The target was the Mth938-like domain-containing protein from Actinomycetes, and the sequence used may represent a single domain of it.

Target sequence: MDVEDLGVGKDFKLYPSGGRPWDWSETGTRHSPGVQPDDVLELLAHGATTVVLSRGMQLQLQVDPRTLRLLEERGVTVHVAETTEAVQIYNDLATSGTAVAGLFHSTC

Starting binder, a minibinder of 85 residues: SRRITVRALFEMMLDPYVDPDGPYSERDRRAVLAIIDHIERNLPMSGRQRAVVEAFRRAVENDPGFKAAFDTFMADLEAAEAEES

In silico complex, binder last:
Amino acid sequence: MDVEDLGVGKDFKLYPSGGRPWDWSETGTRHSPGVQPDDVLELLAHGATTVVLSRGMQLQLQVDPRTLRLLEERGVTVHVAETTEAVQIYNDLATSGTAVAGLFHSTC
Amino acid sequence: SRRITVRALFEMMLDPYVDPDGPYSERDRRAVLAIIDHIERNLPMSGRQRAVVEAFRRAVENDPGFKAAFDTFMADLEAAEAEES
């Protein structure tokens, strides 16, 4: 079973230079304790100074406290939001020229 | 950085429900309708995008063949979004 009872959604990572599908099995991410440090390290490697983390439309995806500590230690601005709000935050920052990256989780 | 379009968001959220072989369960139909409602409620859309979404909603409510409706929906959103450029 993947990470959702209703099926497998298409999640993705976006960063200033591009993006790719986000496969949770690469780092062992699950809804709890959530987004892992290794999930965001790739975003920083692609030059992000701001990171947007979506929690899914139903807010089931958590963010592991270790991930938040890593971003704070690196001086990276973090936004955590429901996916539609996360998309809006990401788009506003990208349009303003910010080096923004994000993790986008579809439903749960 | 690239922008996430309304079309891309719908494609991401609906991908689990696309079935090339025909109709899908009533549970899936309800989930698709709930996704449509959520995005419409929370994301700004142009009048043309909104009309395309409404046509798709009607297709999902009335037509057992989701794949054809989905493909039409994706094409119509792409066209609506290109004209706003």

The effects described here, like the structures, were computed with a structure prediction model rather than measured, and real binding may differ.

The first design paired p.Glu11Gln + p.Asp15Gly, both in the binder's first helix. If the two mutations were introduced into the starting binder, the first incumbent, binding to the target was predicted to stay about the same, and they were not carried forward. Asp15 had formed a salt bridge with the target's Lys10, which glycine, having no side chain, could not keep. Glu11 had made no steady contact, and Gln11 came only marginally near the target's Glu4. Elsewhere, the binder's Pro16 gained packing against Lys10, while its Met13 lost contact with the target's Thr107. The new packing may have offset part of the loss, but the pair does not show what each mutation did alone.

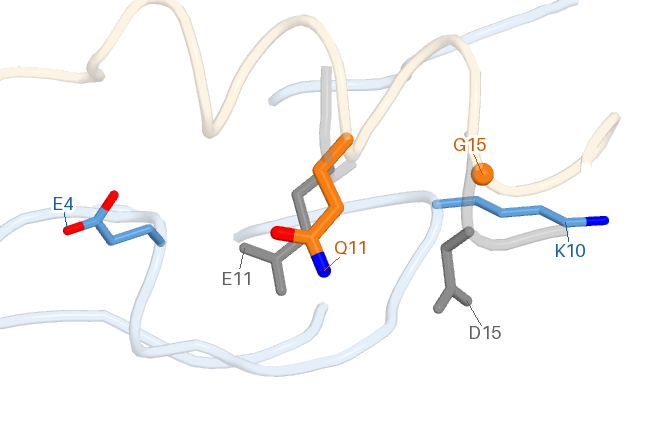
Close-up of p.Asp15Gly and p.Glu11Gln, with the old side chains in gray, the new ones in orange and the target's Glu4 and Lys10 in blue. Each close-up shows one of several predicted models, with close polar atoms joined by dashes; the text counts only contacts that most of the models share.

The next design carried p.Ala80Val, in the binder's fourth helix. Engineered into the incumbent, this mutation was predicted to tighten binding to the target, and the design became the new incumbent. Neither the alanine nor the valine made any steady contact with the target, and no contact changed elsewhere. Valine is larger and more hydrophobic than alanine, so an effect within the binder itself is possible, but the contacts do not explain the gain.

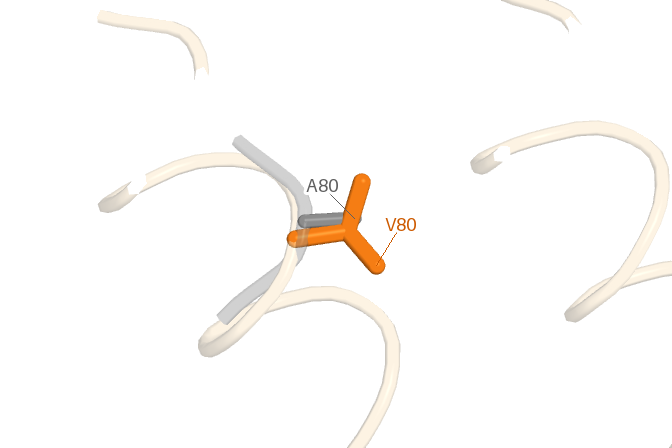
Close-up of p.Ala80Val, where no target residue lies close enough to be drawn.

p.Arg27Phe replaced a charged residue in the second helix with an aromatic one. In the presence of this mutation, predicted binding to the target appeared severely diminished, and Arg27 was retained. The arginine had made no steady contact with the target, so no lost interaction accounts for the result. The model could not place the phenylalanine variant dependably, which leaves its contacts unknown. Exchanging a positive charge for a bulky hydrophobic ring may have disturbed the binder or its docking, though this remains conjecture.

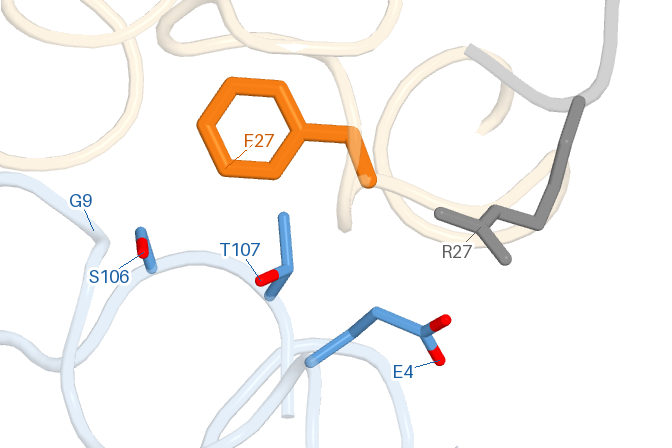
Close-up of p.Arg27Phe, with the variant laid onto the earlier design's pose and the target's Glu4, Gly9, Ser106 and Thr107 drawn.

p.Arg2Val lay in the loop at the start of the binder. Scoring of this design against the target placed it level with the incumbent in predicted binding, and the mutation was not adopted. Arg2 had made only marginal contact with the target's Tyr90 and Ala94. Val2 packed instead against the target's Gly18, while the binder's Ile35, in the second helix, lost its packing on Met57. One small hydrophobic contact had thus appeared as another disappeared, which is consistent with the unchanged prediction.

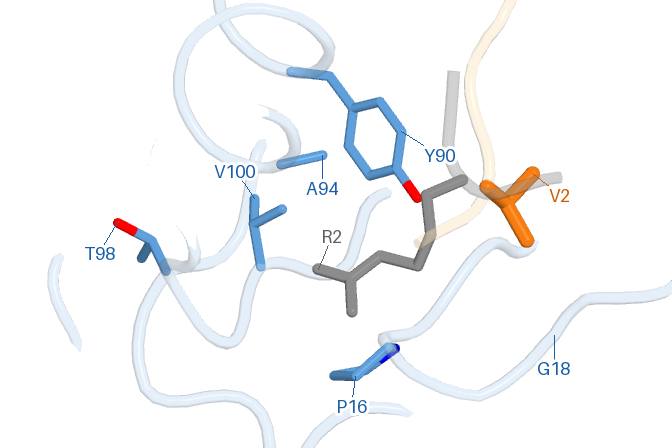
Close-up of p.Arg2Val beside the target's Pro16, Gly18, Tyr90, Ala94, Thr98 and Val100.

p.Ile4Gln changed another residue of that first loop. Carrying this mutation, the binder was predicted to attach to the target far less firmly, and the incumbent stood. Ile4 had packed among the target's Leu14, Val87, Tyr90 and Phe104, and its backbone had hydrogen-bonded to Asn91. No dependable pose was obtained for the glutamine variant, so the fate of these contacts is uncertain. A likely reason for the loss is that a polar side chain suits this largely hydrophobic surface poorly.

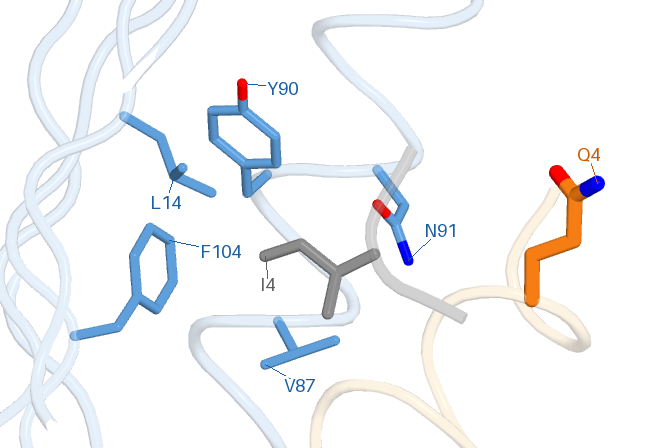
Close-up of p.Ile4Gln, with the variant laid onto the earlier design's pose and the target's Leu14, Val87, Tyr90, Asn91 and Phe104 drawn.

p.Pro44Arg fell in the loop following the second helix. If this mutation was introduced into the incumbent, binding to the target was predicted to improve, and the design became the new incumbent. Pro44 had only grazed the target's Gln88. Arg44 packed against Gln88, formed a backbone hydrogen bond to it and made a salt bridge with the target's Asp92. Next to it, the binder's Leu43 gained packing on Thr84. The attraction between arginine's positive charge and the negative charge of Asp92 probably contributed to the gain.

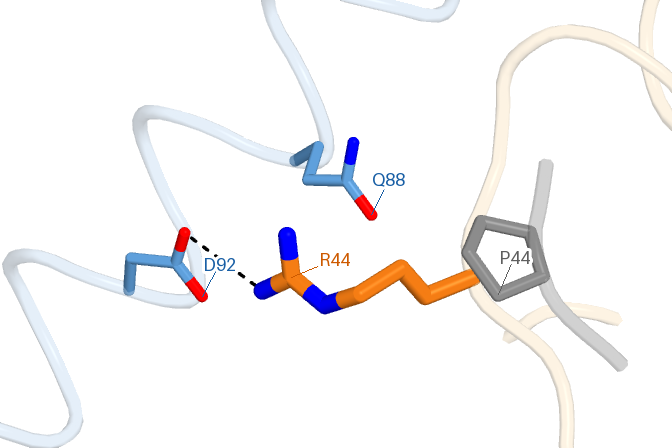
Close-up of p.Pro44Arg with the target's Gln88 and Asp92.

The following design combined p.Arg7Met + p.Ile35Leu, in the first and second helices. Engineered into the incumbent, the pair was predicted to loosen binding to the target, and neither mutation was retained. Arg7 had packed against the target's Glu4 and formed a salt bridge with it, whereas Met7 made no steady contact. Leu35 kept the packing of Ile35 on Met57 and Thr107. The binder's Met12 also lost contact with the target's Ser106. Loss of the charge pairing with Glu4 is a plausible cause, although the two mutations were not separated.

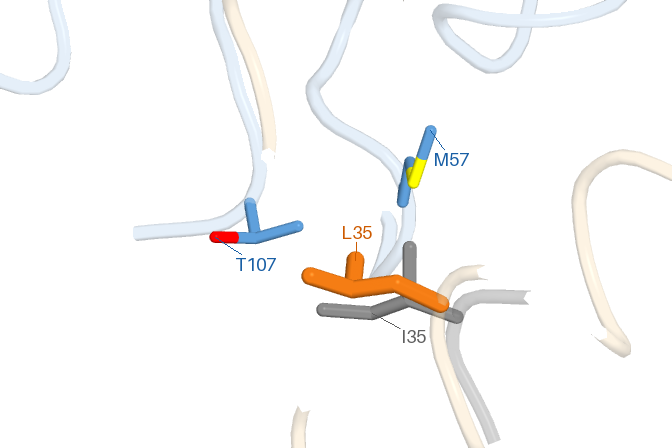
Close-up of p.Ile35Leu with the target's Met57 and Thr107.

p.Met12His + p.Leu43Ala altered the first helix and the loop after the second. In the presence of both mutations, predicted binding to the target appeared greatly diminished, and the incumbent was kept. His12 made a side-chain hydrogen bond to the backbone of the target's Lys10 and still packed on Phe12 and Ser106, but it lost the packing of Met12 on Lys10. Ala43 retained only marginal contact with Thr84 and Gln88, on both of which Leu43 had packed. The binder's Met13 also lost contact with Thr107. Reduced hydrophobic contact may explain the decline, but its division between the two mutations is unknown.

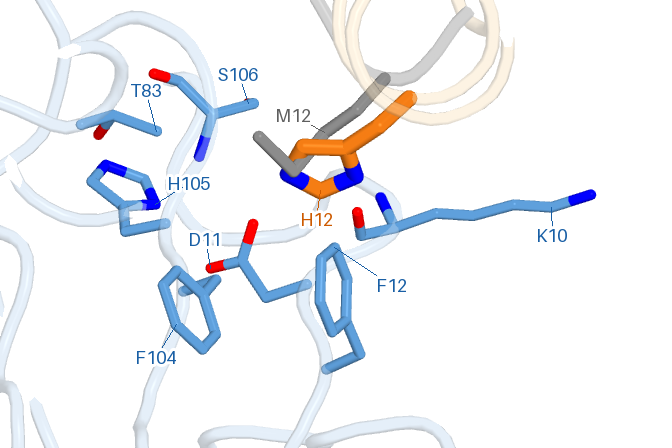
Close-up of p.Met12His with the target's Lys10, Asp11, Phe12, Thr83, Phe104, His105 and Ser106.

p.His38Phe + p.Arg44Tyr introduced two aromatic residues, one in the second helix and one in the loop beyond it. Scoring of the design against the target placed it far below the incumbent in predicted binding, and both original residues stayed. His38 had packed on the target's Met57 and Glu82 and hydrogen-bonded to Glu82; Arg44 had held its contacts with Gln88 and its salt bridge with Asp92. The variant's pose was too uncertain for its new contacts to be read. Neither new side chain could carry the charge of Arg44 or readily replace the hydrogen bond of His38, but the separate contributions remain unresolved.

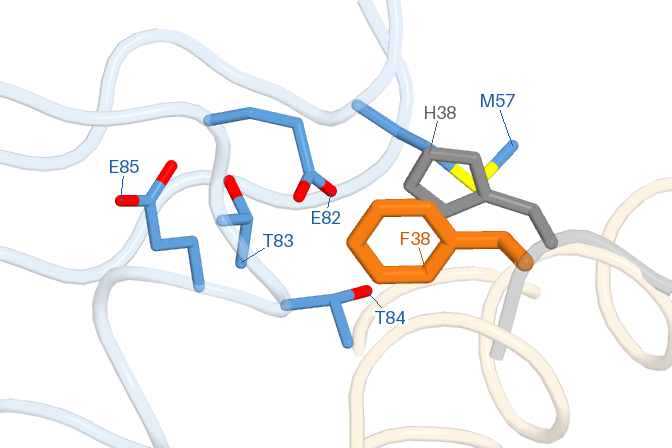
Close-up of p.His38Phe, with the variant laid onto the earlier design's pose and the target's Met57, Glu82, Thr83, Thr84 and Glu85 drawn.

p.Ile4Leu returned to the first loop with a hydrophobic residue of the same size. Carrying this mutation, the binder was expected to attach to the target much less firmly, and Ile4 was retained. Leu4 kept the backbone hydrogen bond to Asn91 and the packing on Leu14, Val87 and Phe104, but lost the packing of Ile4 on the target's Val3 and Tyr90. The binder's Ser1 gained a side-chain hydrogen bond to the backbone of Thr98. The different branching of leucine may fit this site less well, though the lost contacts seem modest beside the size of the predicted decline.

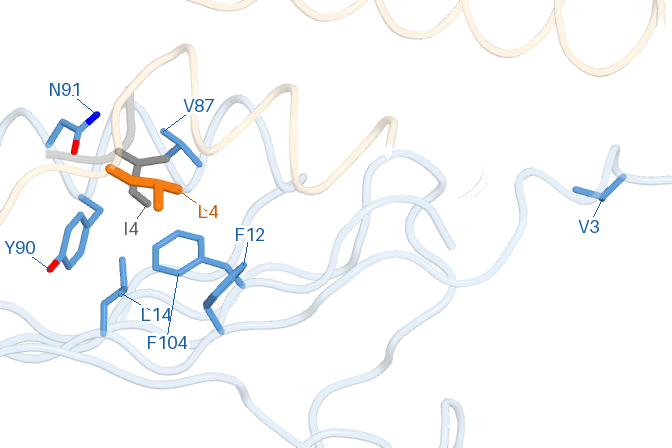
Close-up of p.Ile4Leu with the target's Val3, Phe12, Leu14, Val87, Tyr90, Asn91 and Phe104.

p.Glu54Ala lay in the third helix. If this mutation was introduced into the incumbent, binding to the target was predicted to stay about the same, and the change was not adopted. Neither the glutamate nor the alanine made a steady contact with the target, and no other contact shifted. The loss of a negative charge away from the modelled interface therefore appeared to matter little.

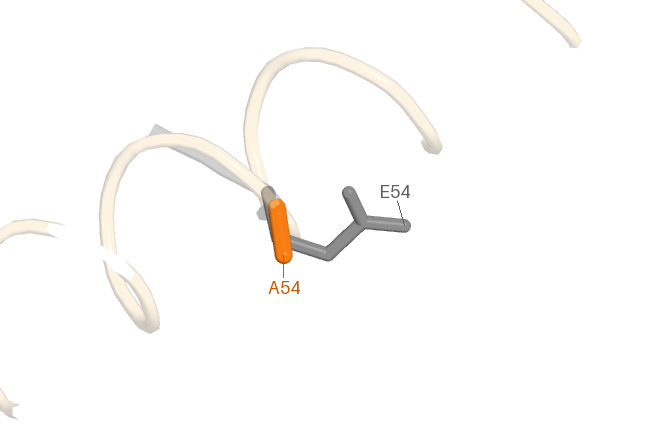
Close-up of p.Glu54Ala, where no target residue lies close enough to be drawn.

p.Ile35Thr revisited the second helix. Engineered into the incumbent, this mutation was predicted to preserve binding to the target, and Ile35 remained in place. The isoleucine had packed on the target's Met57 and Thr107; the smaller, more polar threonine kept only the contact with Met57. The contact with Thr107 therefore seemed dispensable in this setting.

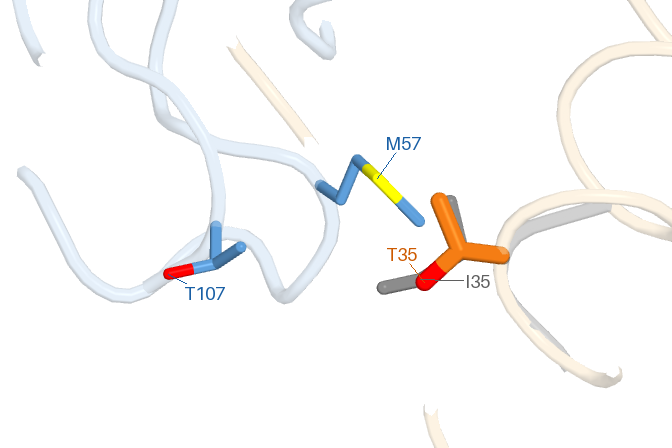
Close-up of p.Ile35Thr with the target's Met57 and Thr107.

p.Arg44Leu tested the loop after the second helix on its own. In the presence of this mutation, predicted binding to the target appeared diminished, and Arg44 was kept. Leu44 preserved both the backbone hydrogen bond to Gln88 and the packing on it, but the salt bridge with Asp92 was gone. Since leucine is uncharged and the other contacts at this position survived, the missing charge pairing is the likeliest reason for the decline.

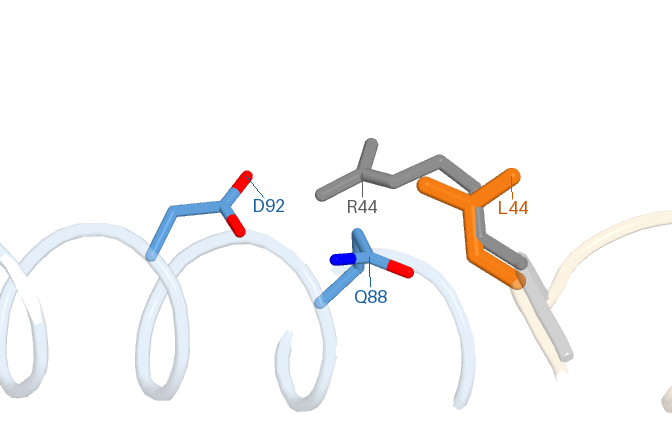
Close-up of p.Arg44Leu with the target's Gln88 and Asp92.

p.Ile4Asp placed an acidic residue in the first loop. Scoring of this design against the target placed it far below the incumbent in predicted binding, and the mutation was rejected. Ile4 had packed on the target's Val3, Leu14, Val87, Tyr90 and Phe104, with its backbone hydrogen-bonded to Asn91. The aspartate variant had no dependable pose. A negative charge set against mainly hydrophobic neighbors offers a reasonable explanation.

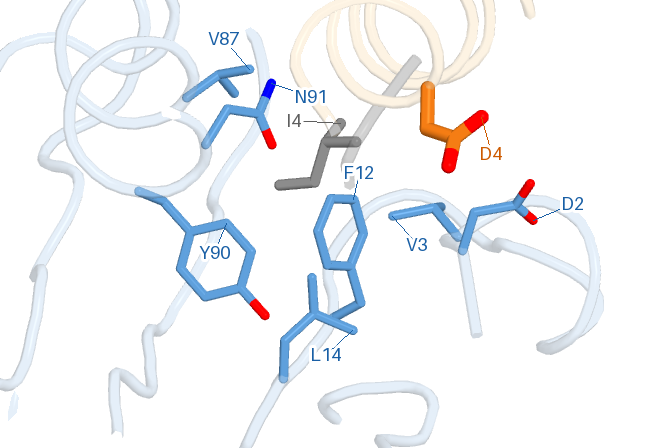
Close-up of p.Ile4Asp, with the variant laid onto the earlier design's pose and the target's Asp2, Val3, Phe12, Leu14, Val87, Tyr90 and Asn91 drawn.

p.Asn42Lys changed a residue in the second helix. Carrying this mutation, the binder was predicted to attach to the target with equal firmness, and Asn42 was retained. Lys42 kept the asparagine's packing on Thr84 and added both packing and a salt bridge with the target's Glu85. The opposite charges explain the new contact, but not why it brought no predicted gain.

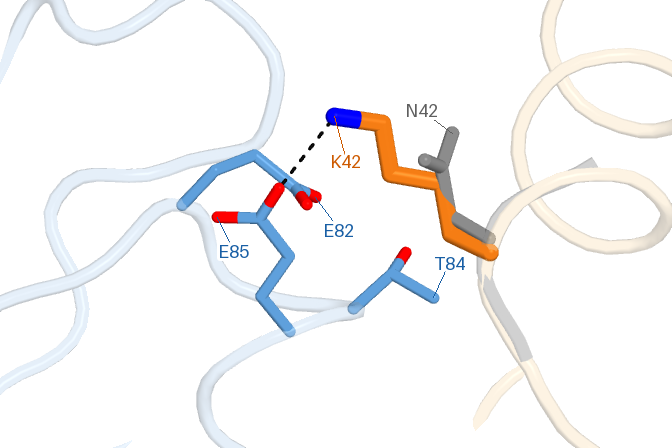
Close-up of p.Asn42Lys with the target's Glu82, Thr84 and Glu85.

p.Leu9Ser + p.Arg44Leu joined a first-helix mutation to the loop mutation already examined alone. If both were introduced into the incumbent, binding to the target was predicted to weaken greatly, and neither was adopted. Leu9 had touched Thr83, Thr84 and Val87 only marginally, and Ser9 kept just a faint contact with Val87. Leu44 still packed on Gln88 but lacked the backbone hydrogen bond and the salt bridge with Asp92. The binder's Met13 and His38 gained contacts with Thr84, while Met12, Met13 and Asn42 each lost one. Because p.Arg44Leu alone had been predicted to do less harm, replacing hydrophobic Leu9 with polar serine probably added to it.

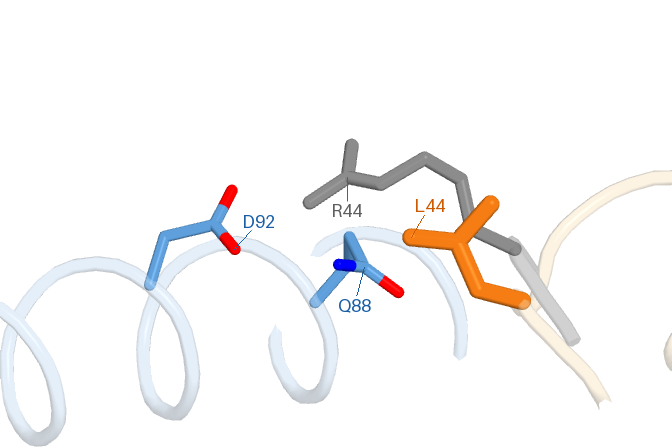
Close-up of p.Arg44Leu in this design with the target's Gln88 and Asp92.

p.Glu11Arg + p.Leu43Met changed the first helix and the loop after the second. Engineered into the incumbent, the pair was predicted to tighten binding to the target, and the design became the new incumbent. Glu11 had made no steady contact, whereas Arg11 packed on the target's Glu4. Met43 kept the packing of Leu43 on Thr84 and Gln88, and the binder's Asp15 gained packing on Gly9. Placing a positive charge near Glu4 probably helped, but the two mutations were not tested apart.

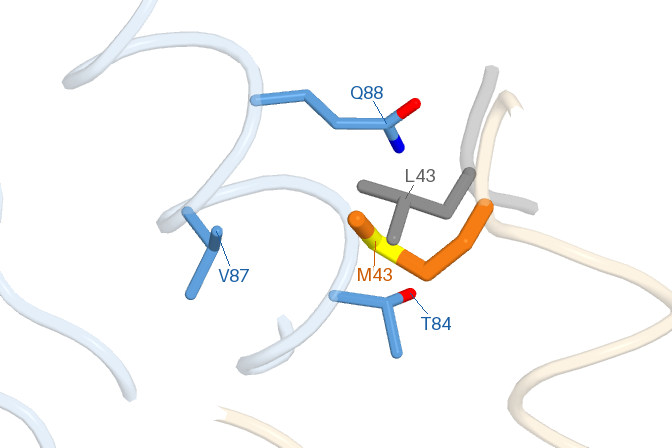
Close-up of p.Leu43Met with the target's Thr84, Val87 and Gln88.

This last incumbent was the best design overall, with predicted binding far better than that of the starting binder. It carried p.Glu11Arg, p.Leu43Met, p.Pro44Arg and p.Ala80Val.

Final binder sequence: SRRITVRALFRMMLDPYVDPDGPYSERDRRAVLAIIDHIERNMRMSGRQRAVVEAFRRAVENDPGFKAAFDTFMADLEAVEAEES

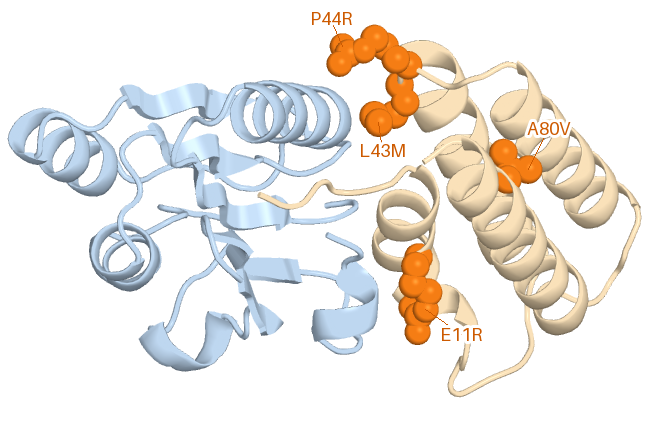
The whole final complex, with the target in pale blue, the binder in pale orange and the side chains that differ from the start shown as orange spheres.

Taken together, the predictions favored a binder that presents a hydrophobic anchor flanked by well-placed charges. The anchor was Ile4, set among the target's Val3, Leu14, Val87, Tyr90 and Phe104. Glutamine, aspartate and even leucine were each predicted to be far worse there, so isoleucine is best kept. Met12 and Met13 extended the hydrophobic contact, although Met12 was varied only alongside Leu43. At position 43, leucine and methionine both packed on Thr84 and Gln88; alanine lost most of that contact, but its effect was never isolated.

The target's acidic residues favored positive charge opposite them. The clearest case was Arg44 facing Asp92, since leucine alone at this position was predicted to weaken binding. Arg7 and Arg11, both near Glu4, fit the same idea with less certainty, because each was changed together with another residue. An added charge was no guarantee, however: Lys42 reached Glu85 without a predicted benefit. His38, which contacted Met57 and Glu82, is also prudently kept, though its replacement was tested only in a pair.

Positions 2, 35, 42 and 54 tolerated the single mutations tried. Distance from the target did not make a residue neutral, as Arg27 and Ala80 showed: phenylalanine at position 27 is best avoided, and valine at position 80 was favored, for reasons the contacts leave open.